Side-chain requirements of an antibody Fv against an SseB-like protein

The starting design is an antibody Fv that rests, through its heavy chain, against an actinomycete type III secretion system SseB-like protein.

Target sequence: MSQQPERPPGPPITEEMREQARQTPDSWLYIVDPGYQESGENIPPEGVVGAYRIDSEGEIDEEFHHNDEYEPSEQSITMPEPTNELERVLQRVATGEAPEADLPPAVLDSDLLLYAPETDDDAIYAAEMTDGSRLVPACTSVARVPEGWPGYRTVPGSALPELLDGLDLGLNLDEGLRAVIPHSVIMETAASRG

Starting design: VH: QVQLVQSGAEVKKPGASVKVSCKASGYIDFDPKVNWVRQAPGQGLEWMGWIDPDDGDTNYAQKVQGRVTMTADTSTSTAYMDLRSLRSDDTAVYYCARPPNFRSKGVMAVWGQGTTVTVSS VL: DIVMTQTPLSLSVTPGQPASISCKSSQSPPPFNIETYAYWYLQKPGQPPQLLIYKTSNRASGVPDRFSGSGSGTDFTLKISRVEAEDVGIYYCMQNHASTPTFGQGTKVEIK

The two are predicted to dock like this:
């Protein structure tokens, strides 16, 4: 089942939140979706995820009161802190801050961690997608390697035009932010660099 | 600069089903909600529902509740709309629409080219 | 469902003249949603709809500044300060309360 009918729990209550609550007894601690705060505009009611009650002693009641009118922002999709320039480019493209055309050159300039049945296996392995297409699974950093991978092979992105052998490149396929770059685009990008 | 590419036109008989696909082109996939909107000949826009690919949640317009199923395949960046028990008044152009990037919450700014579904005896 | 009612249903406009389209919702927003947003779309002949205005008054990327949106509560207005030949098409307002969009019936704009 995609979603349970029961209310999800609120965010963890941090010590910073408790310190803030002690300054505002007999009130509410509102939890705002971060995607609604980026512009400095007034926060609309649909941007409020919910609230914790702060009692007369400044203590937070741990029951989370959901806002039934809450509408999640696209930024509620968690994007982990980038660990390298390729991941920074990936996120800038995903947020509309950079064109997609920036991604293939960044791949060529980076090291990639290709799936392997054991670490440093020098063969190329493909995954089959649900539509029957096949691609080479890779990660943009060690932080993105799924725990279920038995191993990986680190390659320079500059080797990909020859290594992929007609297969497309799949980046971070187990993450919420993923990319698939056609082999032809990787080849064209490499050729344009001379 | 995401684009939405829909499946081709369909001709169906009453009582049949149709499944329209909507594939996001481009390199990036971040699973935004995908809306489905239809337009009968000479008529206005009618929202049918949305699918949230991240968790599979859906919301359907009352008029099509019970006859429509919306699904998504995040591995292929493709959303689907399956409309069953077709009637002649289901003849329409069917559009998918979604936000262009992470920052454009709730904004149907990117539209597919439309899929014409004709239901005739 | 919230019904969006557009007036007029059609306009015939001399090029360079202003145009104004009104959209009225059937319900006030719930108290918890202080602001209600209207969205405006233009559908040119043979094309999918294109977004003009989001969140009542913001122009979408690439939309000329002759288009402006305004309104609050249940009453919303799209204005075109000087209608051009490329503005021909059908204009739709939309609201998206509780992620349940509804469209107005459309306003056809033609050049006289």
């Amino acid at each position: 089942m995609s979603q349970q009918p029961e209310r999800p729990p609120g965010p963890p209550i941090t010590e910073e939140m408790r310190e803030q609550a002690r300054q505002t007894p007999d009130s509410w601690l509102y939890i705002v979706d971060p995607g609604y705060q980026e512009s400095g505009e007034n926060i609309p009611p649909e941007g409020v995820v919910g609230a914790y009650r702060i009692d007369s002693e400044g203590e937070i009641d741990e029951e989370f009161h959901h806002n039934d009118e809450y509408e999640p922002s696209e930024q509620s999709i968690t994007m982990p802190e980038p660990t390298n320039e390729l991941e920074r480019v990936l996120q800038r493209v995903a947020t509309g801050e950079a064109p997609e055309a920036d991604l293939p050159p960044a791949v060529l300039d980076s090291d990639l961690l290709l799936y392997a049945p054991e670490t440093d296996d020098d063969a190329i392995y493909a995954a089959e997608m649900t539509d029957g297409s096949r691609l080479v699974p890779a990660c943009t950093s060690v932080a993105r390697v799924p725990e279920g991978w038995p191993g990986y092979r680190t390659v320079p992105g500059s080797a990909l035009p020859e290594l992929l052998d007609g297969l497309d490149l799949g980046l971070n396929l187990d993450e919420g932010l993923r990319a698939v770059i056609p082999h032809s685009v990787i080849m064209e990008t490499a050729a344009s660099r001379g | 600069q995401v684009q939405l590419v829909q499946s081709g036109a369909e001709v169906k008989k009453p009582g049949a089903s149709v499944k329209v696909s909507c594939k996001a082109s481009g390199y990036i996939d971040f699973d935004p909600k995908v809306n489905w909107v239809r337009q009968a000949p000479g008529q206005g826009l009618e929202w049918m529902g949305w699918i949230d690919p991240d968790d599979g949640d859906t919301n359907y317009a009352q008029k099509v509740q019970g006859r429509v199923t919306m699904t998504a395949d995040t591995s292929t960046s493709t959303a689907y709309m399956d409309l069953r028990s077709l009637r002649s008044d289901d003849t329409a152009v069917y559009y998918c629409a979604r936000p262009p990037n992470f920052r454009s919450k709730g904004v149907m700014a990117v539209w597919g080219q439309g899929t014409t579904v004709t239901v005739s005896s | 469902d919230i019904v969006m009612t557009q007036t007029p249903l059609s306009l015939s406009v001399t090029p360079g003249q202003p145009a104004s389209i009104s959209c009225k919702s059937s319900q006030s927003p719930p108290p918890f949603n202080i602001e209600t947003y209207a969205y405006w779309y233009l559908q040119k002949p043979g094309q999918p709809p294109q977004l003009l205005i989001y969140k009542t008054s913001n122009r979408a990327s690439g939309v000329p500044d002759r288009f402006s949106g305004s309104g609050s509560g249940t009453d919303f207005t799209l204005k075109i300060s000087r209608v051009e030949a490329e503005d021909v098409g059908i204009y739709y307002c939309m609201q998206n309360h509780a992620s349940t969009p509804t469209f107005g019936q459309g306003t056809k704009v033609e050049i006289k």

Binder residues are marked HC (heavy chain) or LC (light chain), unmarked residues are the target's, and numbering is sequential along each chain. In CDR-H1, HC Tyr27 and HC Ile28 cover a largely hydrophobic surface, while HC Asp29 and HC Asp31 pair with Arg178. CDR-H3 lies across the helix end at Ala94 and Thr95. All structures and effects on binding are computed, not measured. Each mutant is made from and compared with the best design so far, called the template.

The binder bearing HC Lys105Ile is predicted to hold the target less well than the template. This CDR-H3 lysine only grazes Glu71, and the isoleucine mutant cannot be placed reliably. A positive charge may suit this acidic neighbourhood, although so faint a contact is weak evidence.

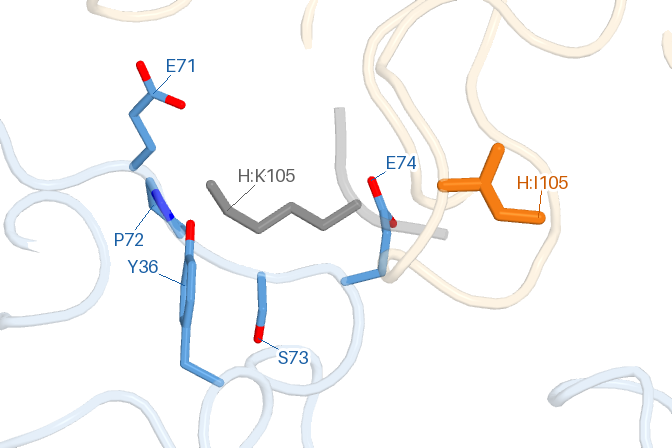
HC Lys105Ile, laid onto the template's pose near Glu71 and Pro72, with the old side chain gray, the new one orange and target residues blue. Only one of the repeated predictions is pictured each time, with dashes for its possible hydrogen bonds; the discussion ignores those that don't recur across predictions.

If the binder takes on HC Asp29Phe, its engagement will likely be preserved. The salt bridge to Arg178 goes, but the backbone hydrogen bond stays, and the ring lies along Arg178, Ala179 and Val180. Added packing may offset the lost charge pair. The template is unchanged.

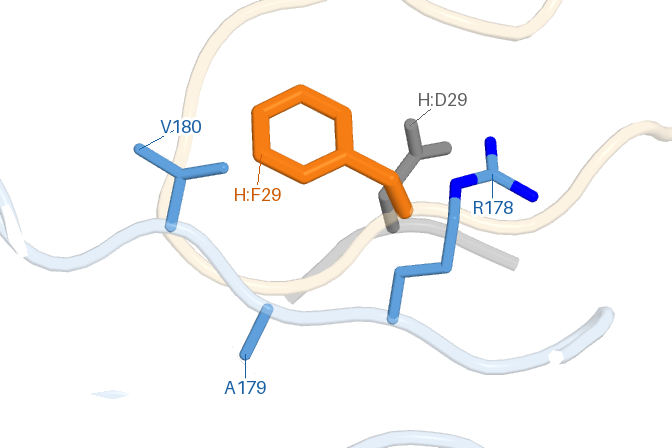
HC Asp29Phe beside Arg178, Ala179 and Val180.

Assessed computationally, the HC Phe102Leu mutant binds more strongly and becomes the template. Phenylalanine touches Met79, Ala94 and Thr95, whereas leucine keeps only the packing and backbone hydrogen bond with Ala94. The pose shifts, and LC Phe32 meets Tyr30. The smaller side chain perhaps lets the Fv settle more favourably.

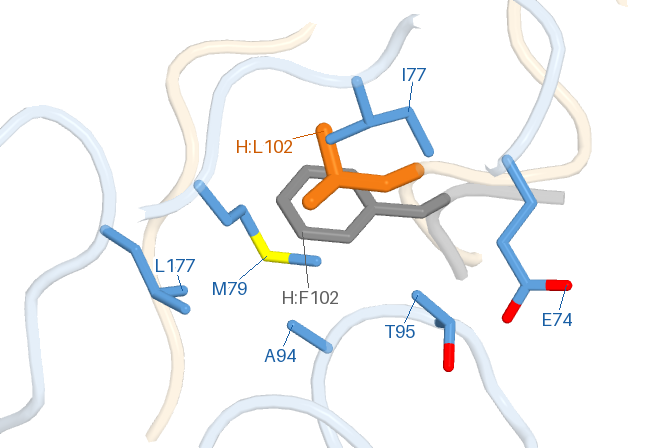
HC Phe102Leu near Met79, Ala94 and Thr95.

The binding outlook for HC Ile28Val is likely neutral, and the template stands. Valine no longer reaches Leu103 but still meets Leu90, Val93 and Ala94, while LC Phe32 gains contact with His65. Either branched aliphatic residue seems adequate for this hydrophobic patch.

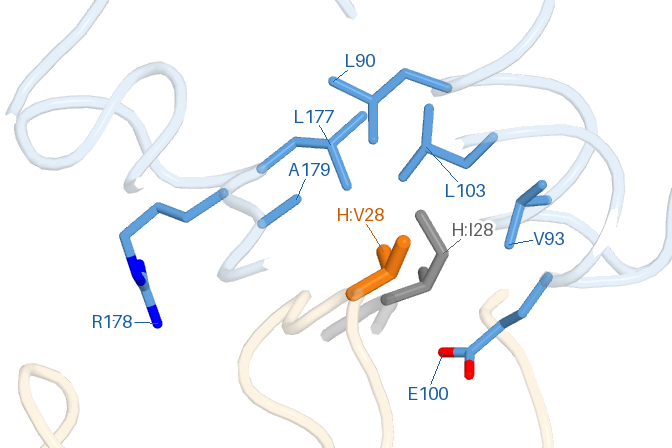
HC Ile28Val among Leu90, Val93 and Leu103.

HC Tyr27Asn probably leaves the binder holding the target far less tightly, and is dropped. Tyrosine lies against Glu100, Leu103, Pro104, Pro182 and Val185. Asparagine keeps the backbone hydrogen bonds to Glu100 and Val180 but none of this packing, and neighbouring HC Ile28 loses its bond to Glu100. Burial of the ring appears to matter greatly.

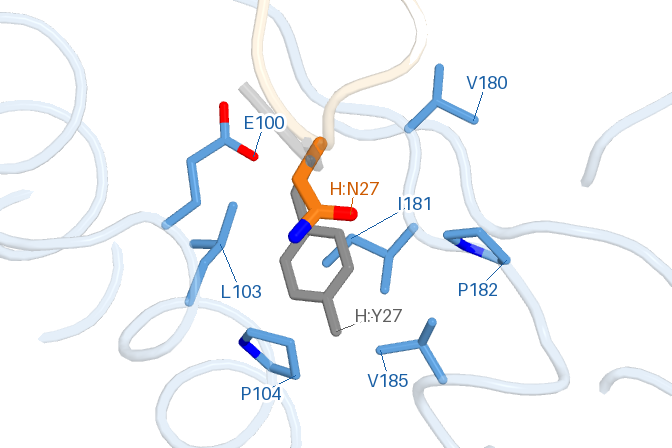
HC Tyr27Asn with Glu100, Pro104, Pro182 and Val185.

HC Tyr27Val is a large predicted loss for binding, so tyrosine stays. Valine touches Glu100 and Leu103 but falls short of Pro104, Pro182 and Val185, and the backbone bonds to Glu100 from this residue and HC Ile28 disappear. Hydrophobicity alone seems insufficient without the ring's reach.

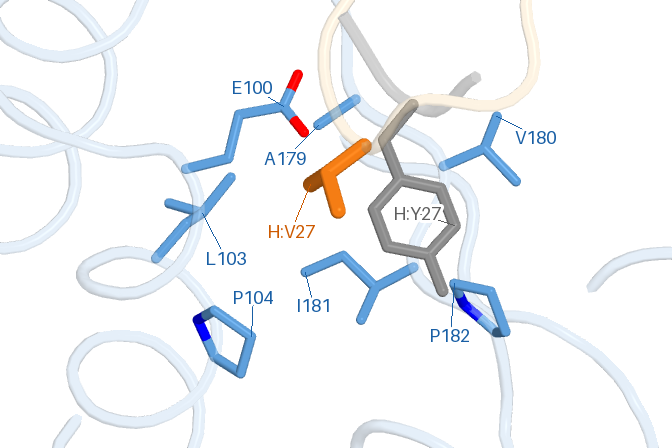
HC Tyr27Val with Glu100, Leu103, Pro104 and Pro182.

The binder bearing HC Asn101Gln is expected to adhere far worse than the template, which is retained. Asparagine fits against Thr95 and Gly96, whereas glutamine yields no dependable pose. Since the amide is conserved, the extra methylene may be too much for this close approach.

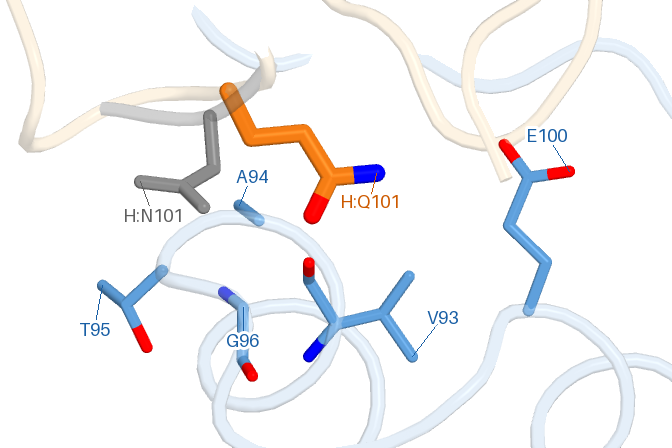
HC Asn101Gln, superposed on the template's pose near Thr95 and Gly96.

If the binder takes on both HC Asp31Gln and HC Asn101Ser, its engagement will likely stay about the same, and neither is kept. HC Gln31 replaces the Arg178 salt bridge with hydrogen bonds to Arg178 and the Gly176 backbone, while HC Ser101 retains Thr95 but not Gly96. As the pose moves, HC Leu102 reaches Met79, HC Asp29 and HC Arg103 lose salt bridges to Arg178 and Glu97 respectively, and LC Tyr37 leaves Pro45. The effects of the two mutations cannot be separated.

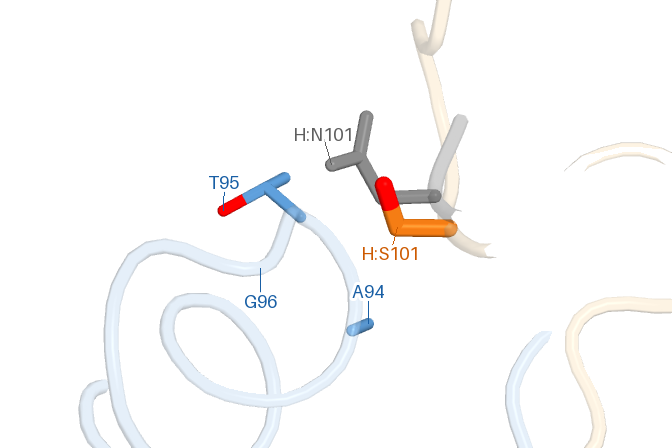
HC Asn101Ser beside Ala94, Thr95 and Gly96.

As modelled, the HC Phe30Pro mutant binds far less strongly and is set aside. Phenylalanine merely brushes Gly176 and Leu177, proline merely brushes Ala94, and LC Pro31 gains contact with Ala51, so the contacts do not explain the result. Proline may distort a loop that bonds to the target through its backbone.

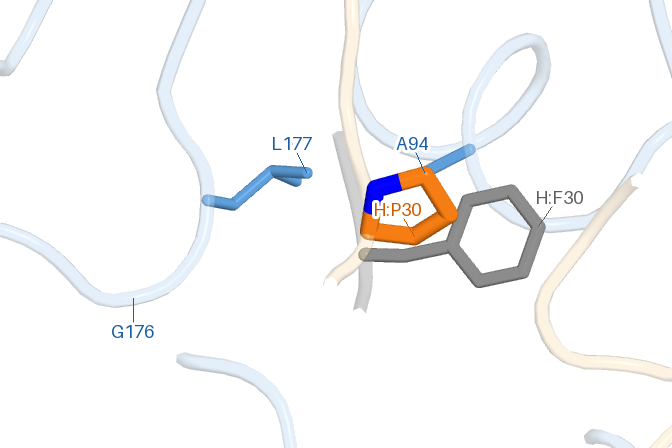
HC Phe30Pro near Ala94, Gly176 and Leu177.

For HC Gly26Arg together with HC Arg103Asn, the predicted binding outlook is strongly negative, and the template stands. HC Gly26 lightly touches Glu100 and HC Arg103 pairs with Glu74 and Glu97, but the mutant's placement is uncertain. Crowding at the former glycine, lost charge pairing, or both could be responsible.

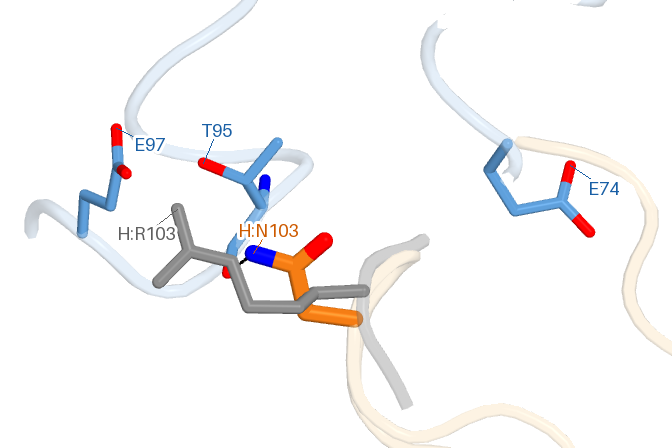
HC Arg103Asn with Glu74, Thr95 and Glu97.

LC Phe32Tyr probably loosens the binder's hold, and is not adopted. This CDR-L1 phenylalanine nestles among Tyr30, Val48, Gly50, Ala51, His66 and Asn67, whereas tyrosine finds no consistent contact. The added hydroxyl may be hard to accommodate there.

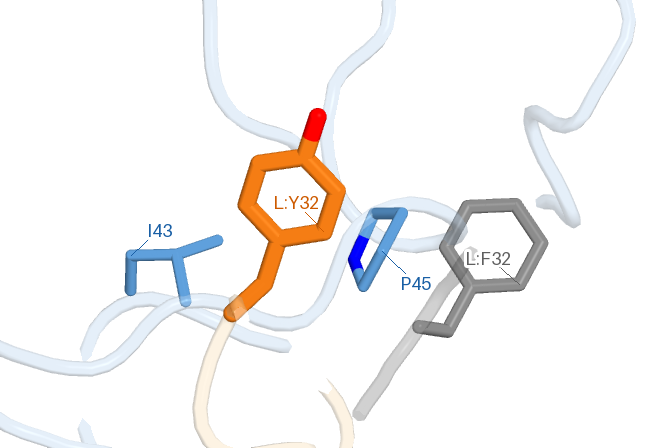
LC Phe32Tyr near Ile43 and Pro45, with the template laid onto the mutant's pose.

LC Asn96Arg is a predicted gain for binding and enters the template. In CDR-L3, asparagine scarcely reaches Glu69, while the longer, positively charged arginine forms a salt bridge with it. LC Ser99 also gains a hydrogen bond to Asp68, and LC Phe32 adds contacts with Trp28 and His65. The charge pair plausibly steadies the light chain on this acidic loop.

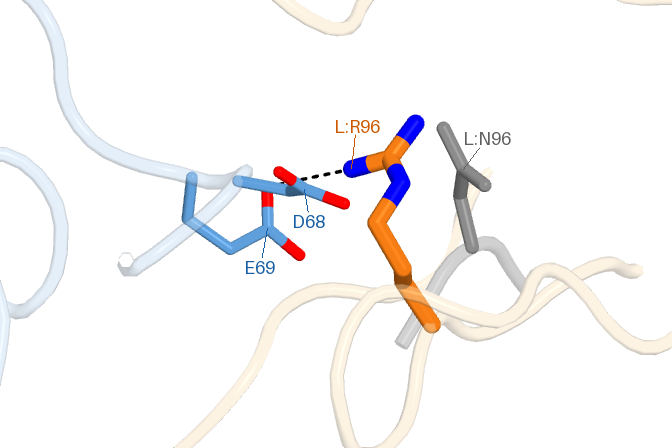
LC Asn96Arg beside Asp68 and Glu69.

The binder bearing LC Phe32Glu is predicted to stick about as well as the template, which is kept. Packing against Trp28, Ala51, His65 and Asn67 gives way to a glancing contact with Tyr30. The ring thus seems dispensable in this template, and lost contacts alone do not explain why tyrosine fares worse in the preceding one.

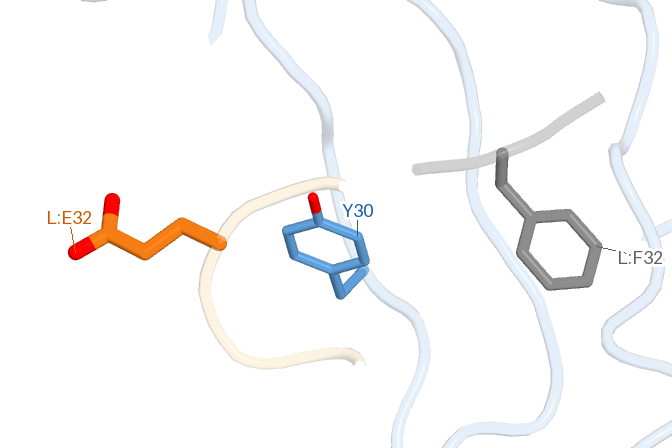
LC Phe32Glu near Tyr30, with the template laid onto the mutant's pose.

If the binder takes on HC Ile28Val and HC Asp31Asn, its engagement will likely be enhanced, and both are carried forward. Valine keeps Leu90, Val93 and the backbone bond to Glu100 but gives up Leu103 and Ala94, the latter now met by HC Phe30. Asparagine holds Arg178 by a hydrogen bond in place of a salt bridge. Valine alone is neutral in an earlier template, which hints at a role for asparagine or the combination, but asparagine is not tested singly.

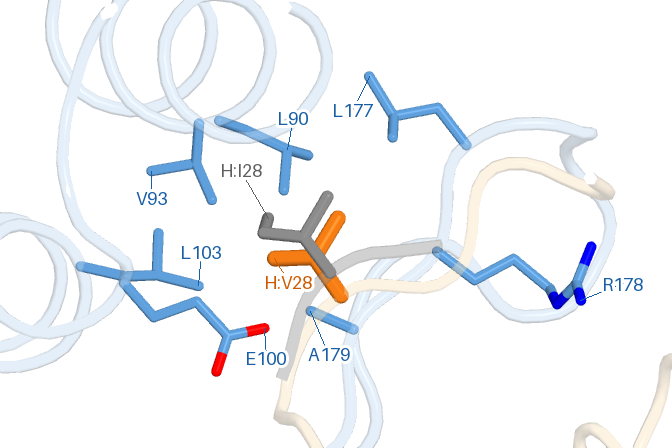
HC Ile28Val with Leu90, Val93, Glu100 and Leu103.

The LC Thr36Asn mutant is computed to bind about as strongly as the template and is not retained. Both side chains only skim Glu69. A new backbone hydrogen bond from LC Tyr37 to Glu69 brings no evident advantage.

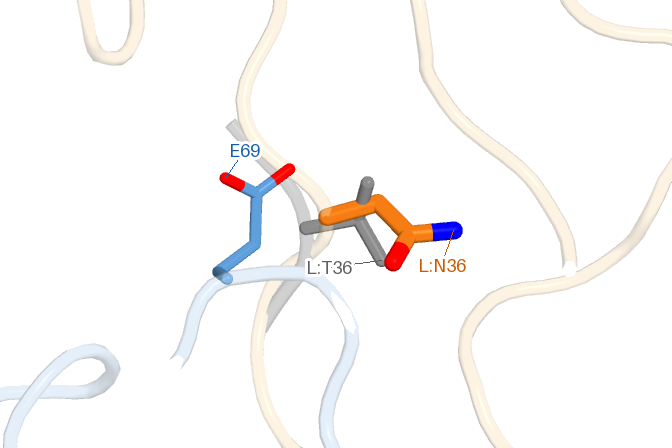
LC Thr36Asn beside Glu69.

The binding outlook for LC Thr36Gln is likely neutral, so threonine stays. Glutamine likewise hardly meets Glu69, and LC Ser99 loses hydrogen bonds to Arg7 and Asp68 without apparent cost. The mutated position seems peripheral.

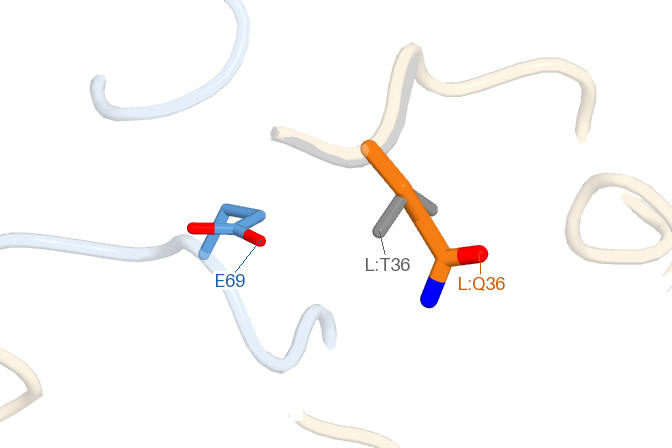
LC Thr36Gln beside Glu69.

The best design overall combines HC Ile28Val, HC Asp31Asn, HC Phe102Leu and LC Asn96Arg. Its interface is modelled with confidence, and it is predicted to bind far better than the starting design.

Final design: VH: QVQLVQSGAEVKKPGASVKVSCKASGYVDFNPKVNWVRQAPGQGLEWMGWIDPDDGDTNYAQKVQGRVTMTADTSTSTAYMDLRSLRSDDTAVYYCARPPNLRSKGVMAVWGQGTTVTVSS VL: DIVMTQTPLSLSVTPGQPASISCKSSQSPPPFNIETYAYWYLQKPGQPPQLLIYKTSNRASGVPDRFSGSGSGTDFTLKISRVEAEDVGIYYCMQRHASTPTFGQGTKVEIK

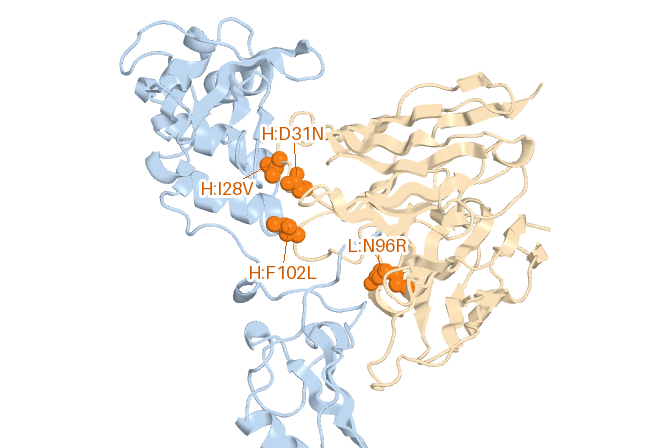
The final complex, with the target pale blue, the binder pale orange and side chains that differ from the start as orange spheres.

Against this target, the predictions favour a CDR-H1 anchored by a large aromatic residue at HC 27, lying against Pro104, Pro182 and Val185, with backbone bonds to Arg178 and Val180. They favour a branched aliphatic residue at HC 28 and a hydrogen-bonding partner for Arg178 at HC 31, with valine and asparagine the best pairing tried. At the helix end around Ala94, they prefer a compact polar residue at HC 101 and leucine over phenylalanine at HC 102. The acidic stretch around Glu69 and Glu71 appears to suit arginine at LC 96 and lysine at HC 105. There is latitude at HC 29 and LC 36, and LC 32 tolerates glutamate. The predictions disfavour small residues at HC 27, proline at HC 30, glutamine at HC 101 and HC Gly26Arg combined with HC Arg103Asn, as well as, less severely, isoleucine at HC 105 and tyrosine at LC 32.